Tuning a nanobody against a DUF4265 protein

The target is a DUF4265 domain-containing protein from Micromonosporaceae, and the sequence used here may be just one domain of it. The binder is a 118-residue nanobody.

Target: MHYVHVEAVRWIDEDWPGWVEVHLNEADGTVVSLIDKVPVFDDADRLAPGVEFPVGLEFPCDVLEWARDQVGNRLAVIRLHFSVEDENGRTIFTVGASTLTSRP

Starting nanobody: EVQLVESGGGLVQPGGSLRLSCAASDYTSSIDLIGWYRQAPGKGREFVAAIFWFDRTKYADSVKGRFTISRDNSKNTVYLQMNSLRAEDTAVYYCAASPRKKIGKLYWGQGTQVTVSS

Here is the predicted structure of the unmutated complex.
């Protein structure tokens, strides 16, 4: 299973279930804003009331394609799990391979 | 608009068990989270447990190991099995449903009383 590094950066609504803004960095420097319920992003209970932002999170994704940029850096085209999407409905992003981890 | 109907509350002795039910109707295909809050007299509402449409569950630390949330997909019904009940579990238990993509929106049931007393 692949995970992409993201950062929760602020509360949108602190009342349960909680809503947060999470940033995902695309390989071209674009910062993507993802807004959803805390339990969608946080399976390890790291987003509790009073937490100081930013909070690094690992979010599950599928790698659809591996690629390289013009200078040879490794990239991945990923699809986010749980139908998480940006403000335009996108669920597929291009990230640097260094932002990914794998778990057994 | 989602309609939520709770049942299963009552009076039970310490150490006893109860099973709460929450039936969701009228709008279930747009709901991605159903869960339970409780409110004791003189206190604010407290999260108890929740289940997502992709079967992830969450529990408050105070109930882990004693309470189990589950879902019957065929009936759009969520259950809260409460075992090893303590006086501190006495509260009105509310079912809550969170729709997909409506930030901050919760639908609430009317609540069911759980009383744990000798």

The site combines an aromatic patch around W16, P17 and W19, a strand carrying D36 and K37, a short helical stretch including P39 and V40, and loops bearing D42, D43, F82, S83 and E85. The nanobody meets it with all three CDRs and some framework. Numbering runs sequentially along each chain and follows no antibody scheme.

Every structure here is computed, as is every verdict on whether a mutation helps, hurts or preserves binding; nothing is measured. Each candidate mutates the best nanobody so far, the baseline, and is compared with it.

1. Here's my read on L33V: probably no real difference in affinity. In CDR1, L33 lies against the target's W16 and P17. The shorter valine keeps W16 and trades P17 for target K37, apparently an even exchange. The starting design remains the baseline.

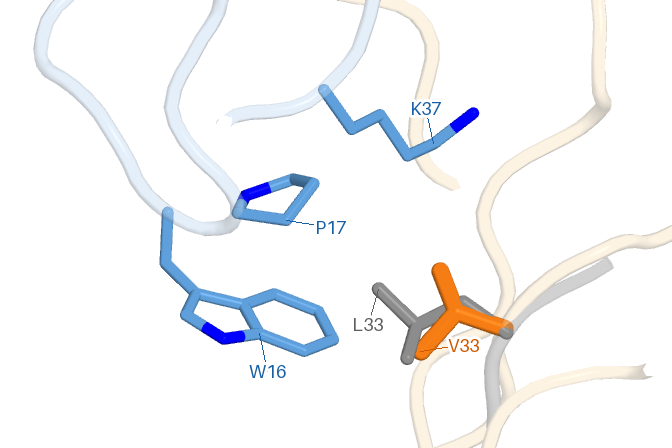
L33V beside target W16, P17 and K37, with the old side chain in gray, the new one in orange and target residues in blue. Throughout, dashed lines are the polar contacts of just the one model drawn; the text counts only contacts that most of the models share.

2. Here's what L33R does to this binder: it lowers predicted affinity. No reliable pose emerges, so the new contacts are unknown. A long, charged arginine plausibly suits the target's W16 and P17 less well than leucine does, especially with the positive target K37 nearby. L33 stays.

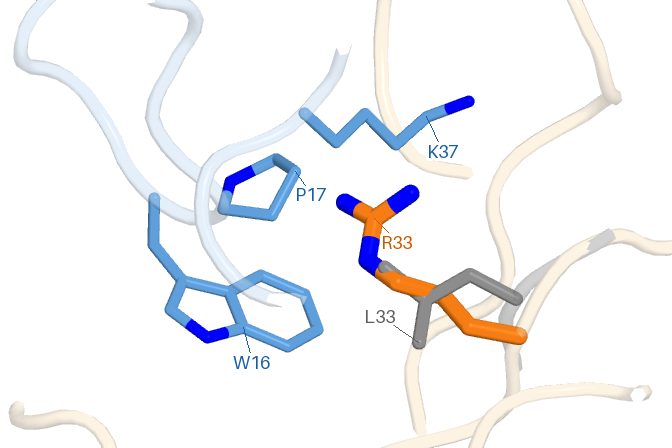
L33R with target W16, P17 and K37.

3. K101H on the binder leaves predicted binding level with the baseline. This CDR3 lysine forms a salt bridge with target E85, while histidine simply rests against the same glutamate. The charge pair seems to be replaceable, but with nothing gained, K101 stays.

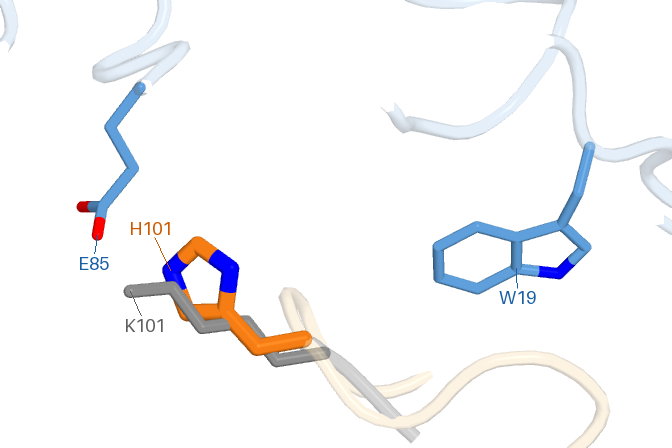
K101H with target W19 and E85.

4. After K58L, the binder is predicted to hold the target more tightly than the baseline does. In CDR2, K58 touches target P39, hydrogen-bonds to the D42 backbone and pairs with D45. Leucine keeps only P39. Meanwhile, binder F52 gains contact with target K37 and V40, and binder R100 loses its salt bridge to target D36. Better nonpolar packing appears to outweigh the lost polar links, which often earn little when water competes for them. K58L joins the baseline.

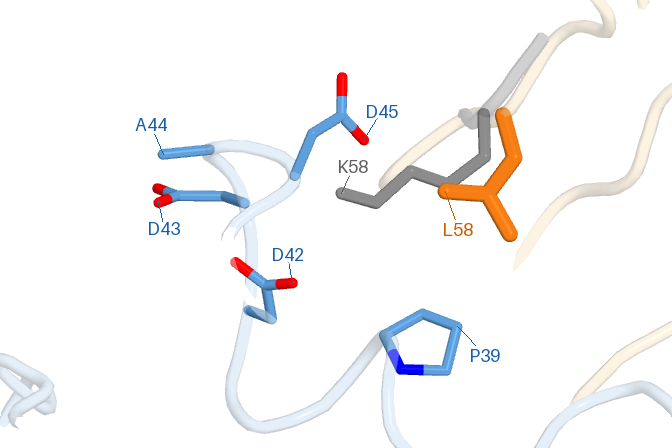
K58L with target P39, D42, D43, A44 and D45.

5. With R100K in place, the target is expected to be engaged better than by the baseline. Since K58L, this CDR3 arginine only grazes the target. Lysine restores the salt bridge to target D36, hydrogen-bonds to the S83 backbone and nestles against that serine. The charge is the same, so the smaller tip probably fits this spot better. R100K is carried forward.

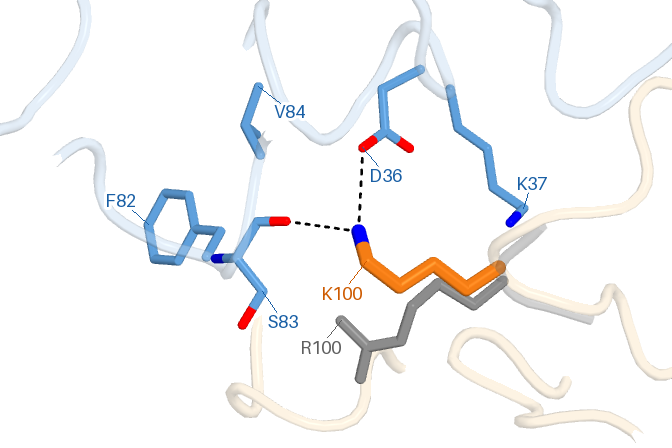
R100K with target D36, K37, F82, S83 and V84.

6. My read on S98V/K101A/G104Y: probably a large loss in affinity. All three sit in CDR3, where S98 hydrogen-bonds to target K37, K101 pairs with target E85, and G104 skims target D13 and W19. The candidate removes two polar side chains and adds a ring where there was no side chain at all. It has no dependable pose, and the blame cannot be divided. The baseline stands.

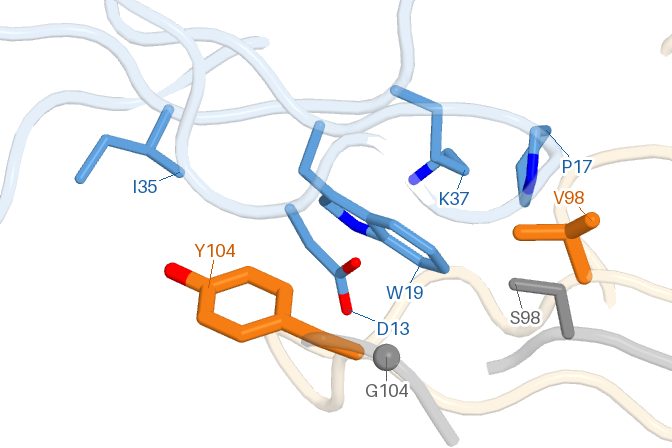
S98V and G104Y with target D13, P17, W19, I35 and K37.

7. Here's what F52E does: it sharply lowers predicted affinity. The CDR2 phenylalanine covers target K37, P39 and V40. Glutamate keeps P39 and hydrogen-bonds to target W16 in a rearranged interface, where binder F54 leaves target F82 and binder R56 loses its bond to the target's P39 backbone. A charge on this largely nonpolar patch probably costs more than the new contacts repay. F52 stays.

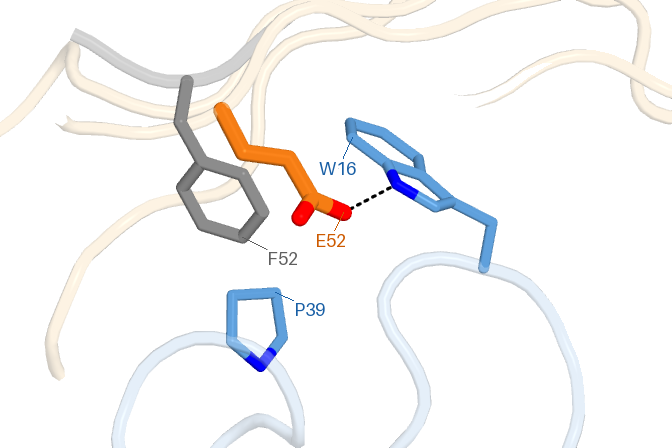
F52E with target W16 and P39, the old binder laid onto the new pose.

8. F54Y on the binder takes predicted binding below the baseline. Either ring at this CDR2 position meets target F82. With tyrosine, though, binder W53 loses F82, binder F52 loses target K37, and binder K100 loses its bond to the target's S83 backbone. The added hydroxyl seems to disturb its neighbors without finding a partner. F54 stays.

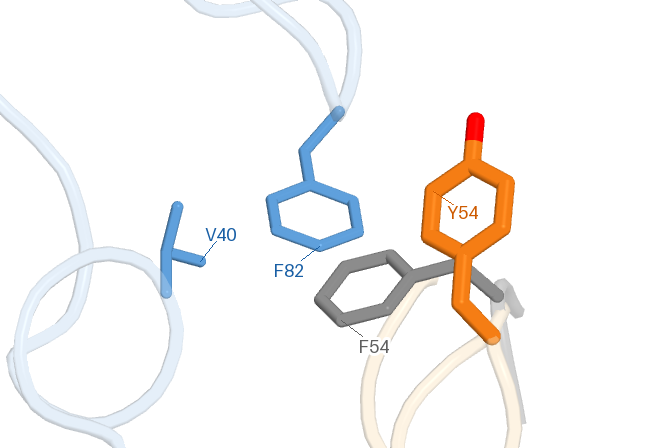
F54Y with target V40 and F82.

9. After S98Y, the binder is predicted to hold on far more loosely than the baseline. Serine tucks against target K37 and hydrogen-bonds to it. Tyrosine also has a hydroxyl, but carries it on a large ring that probably cannot fit, though there is no trustworthy pose to confirm a clash. S98 stays.

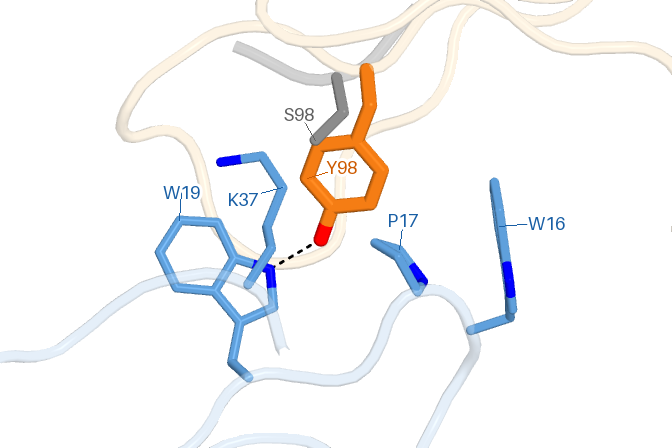
S98Y with target W16, P17, W19 and K37.

10. With L33V/K100R/G104E in place, predicted engagement is far worse than the baseline's. The candidate trims the leucine on target W16, P17 and K37, undoes the favorable lysine at target D36, and puts an acid near target D13. Any of these could hurt, and no convincing pose is available to help tell them apart. None is kept.

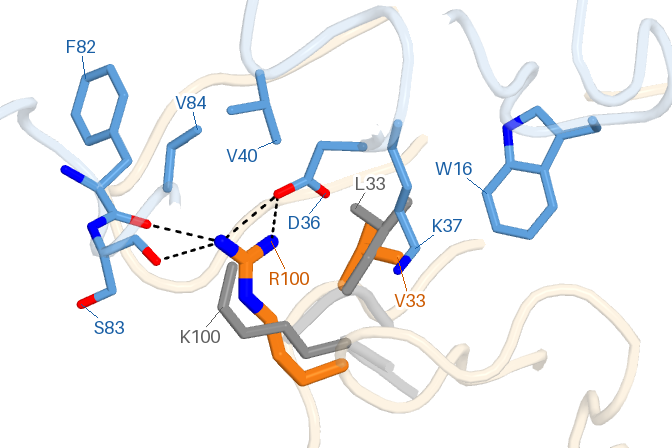
K100R and L33V with target W16, D36, K37, V40, F82, S83 and V84.

11. Here's my read on G104P: probably a steep drop in affinity. Proline does settle against target D13 and W19, which glycine hardly reaches. But binder K100 loses its salt bridge to target D36, and binder F52 and R56 also shed contacts. Proline restricts the backbone, so CDR3 may need a shape that glycine allows more easily. G104 stays.

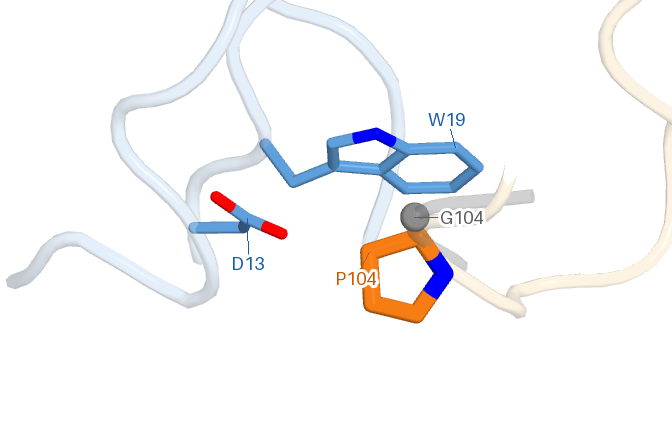
G104P with target D13 and W19.

12. Here's what L33V does to the current baseline: it greatly lowers predicted affinity. Valine keeps target W16 and K37 but lets go of P17, and binder K100 comes away from target D36 and S83. The same mutation is neutral in candidate 1, before K58L/R100K. Leucine may now help hold the pose that K100 needs, so a tolerated swap is worth retesting when its surroundings change. L33 stays.

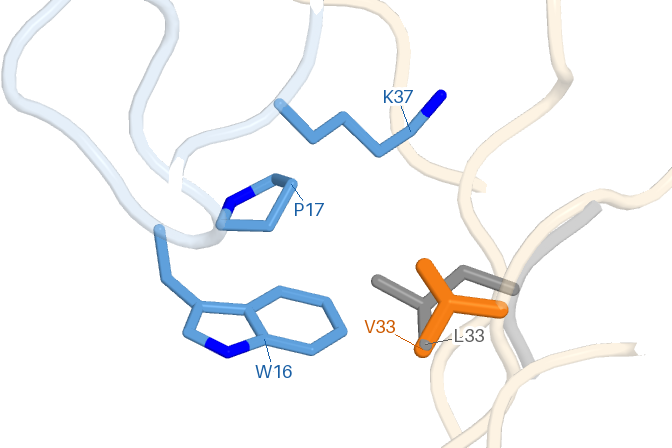
L33V with target W16, P17 and K37.

13. F52Y on the binder brings predicted binding down from the baseline. Tyrosine still covers target P39 and V40, but gives up K37 and makes no hydrogen bond to the target. Together with F52E, this suggests that the patch prefers a fully nonpolar partner. The mutation is dropped.

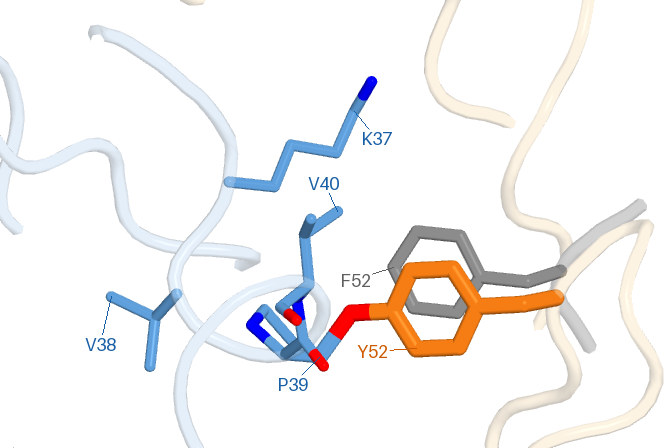
F52Y with target K37, V38, P39 and V40.

14. After R56S, the predicted grip is much looser than the baseline's. This CDR2 arginine hydrogen-bonds to the backbone of target P39 and V40 and forms a salt bridge with target D43. Serine makes no lasting contact, presumably lacking both the reach and the charge. R56 stays.

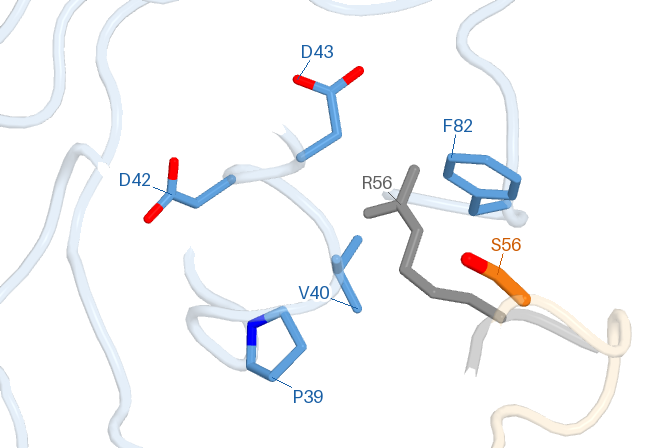
R56S with target P39, V40, D42, D43 and F82.

15. With F52L/P99L/L106V in place, the target is predicted to be engaged better than by the baseline. L52 keeps target P39 and V40 while releasing K37. In CDR3, L99 preserves proline's backbone hydrogen bond to target K37, V106 stays on target W16, and S98 gains contact with target P17. The fit may be more comfortable, but this candidate alone cannot say which mutation helps. All three enter the baseline.

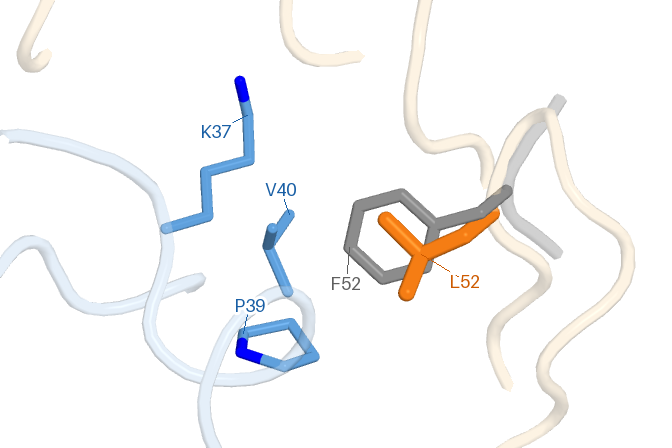
F52L with target K37, P39 and V40.

16. My read on L33M: probably no real change in affinity. Methionine retains leucine's contacts with target W16, P17 and K37 and extends to P39. A flexible nonpolar chain seems to serve equally well, with no evident reward for the extra reach. L33 stays.

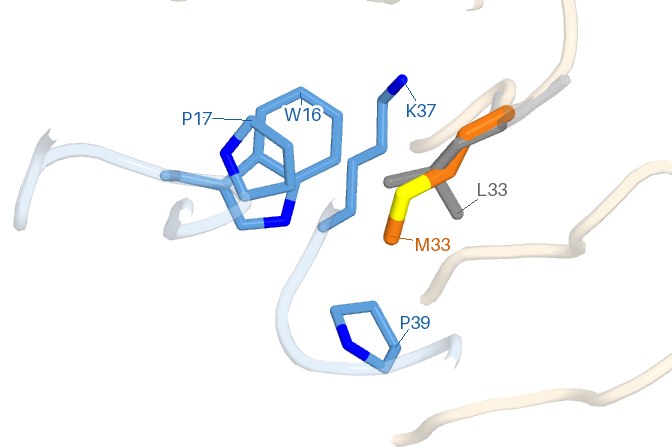
L33M with target W16, P17, K37 and P39.

17. Here's what the reversion L52F does: it lowers predicted affinity. Phenylalanine regains target K37 alongside P39 and V40, but binder R56 loses its packing and salt bridge with target D43. This isolates a benefit of leucine alongside L99 and V106, perhaps because the smaller side chain lets R56 sit better. L52 stays.

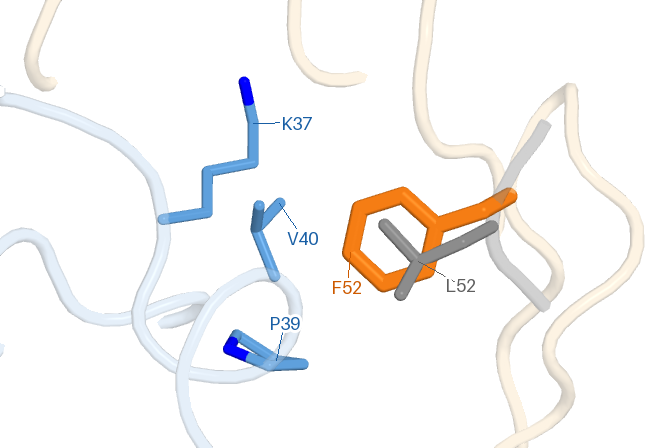
L52F with target K37, P39 and V40.

18. S98I on the binder puts predicted binding far below the baseline. Isoleucine touches target P17 and W19 but abandons serine's contact and hydrogen bond with target K37. Binder L33 also loses K37, as does the backbone of binder L99. As with tyrosine, bulk is the likely problem, here seeming to push the binder off that lysine. S98 stays.

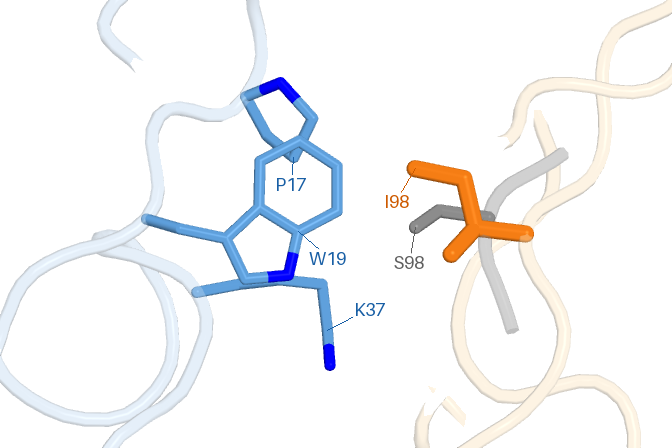
S98I with target P17, W19 and K37.

19. After G35W/R56K/K101Y, the binder is predicted to hold on about as tightly as the baseline. In CDR1, W35 lies on target W16 and P17, where glycine only brushes W16. K56 keeps the salt bridge to target D43 and bonds to the P39 and D42 backbone. Y101 replaces the salt bridge to target E85 with a hydrogen bond and packing. Binder S98, however, loses target P17 and its bond to K37. Gains and losses may cancel, and the baseline is unchanged.

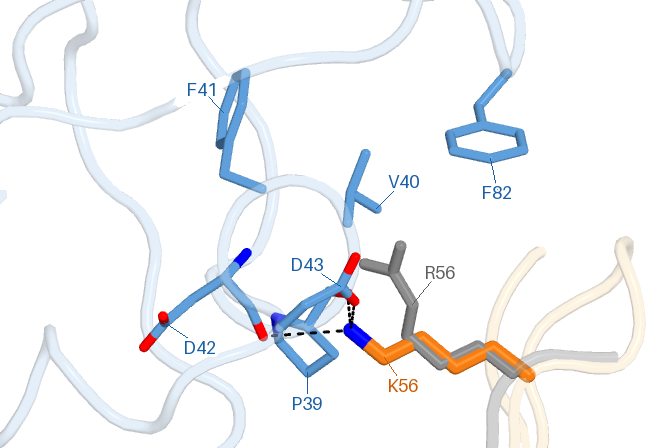
R56K with target P39, V40, F41, D42, D43 and F82.

The best design is candidate 15, carrying F52L/K58L/P99L/R100K/L106V. Its predicted binding is far better than the starting nanobody's, with moderate confidence in the modelled interface.

Final nanobody: EVQLVESGGGLVQPGGSLRLSCAASDYTSSIDLIGWYRQAPGKGREFVAAILWFDRTLYADSVKGRFTISRDNSKNTVYLQMNSLRAEDTAVYYCAASLKKKIGKVYWGQGTQVTVSS

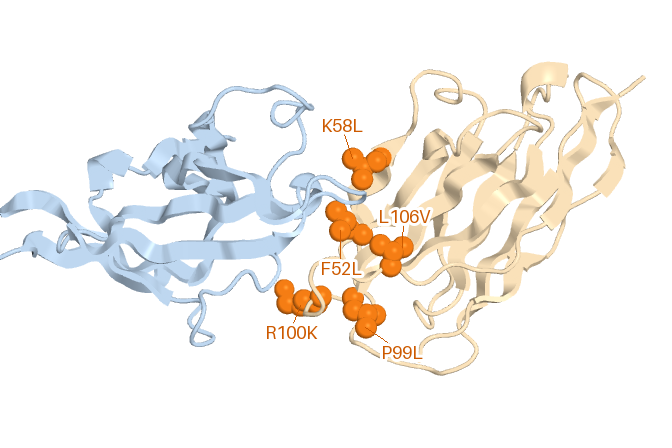
The whole final complex, with the target in pale blue, the binder in pale orange and side chains that differ from the start as orange spheres.

The predictions favor nonpolar cover for the target's hydrophobic patches. Target W16 is surrounded by binder L33, Y37, F47, A96 and V106, and position 33 does best with leucine or methionine. Target P39 favors leucine at binder positions 52 and 58. Target F82 meets binder W53 and F54, with phenylalanine preferred over tyrosine at 54.

Around that packing, the predictions favor well-placed positive charges: lysine at binder position 100 for target D36 and S83, and a long basic side chain at 56 for target D43 and the nearby backbone. Binder position 101, facing target E85, is more forgiving. In CDR3, they favor a small serine at 98 beside target K37, and glycine at 104.

On the binder, the changes to avoid are bulk at 98, proline at 104, polar groups at 52, a short side chain at 56, and arginine at 33, or valine there once L58 and K100 are present. Extra contacts alone do not improve predicted binding, particularly when they cost a neighbor its hold on the target.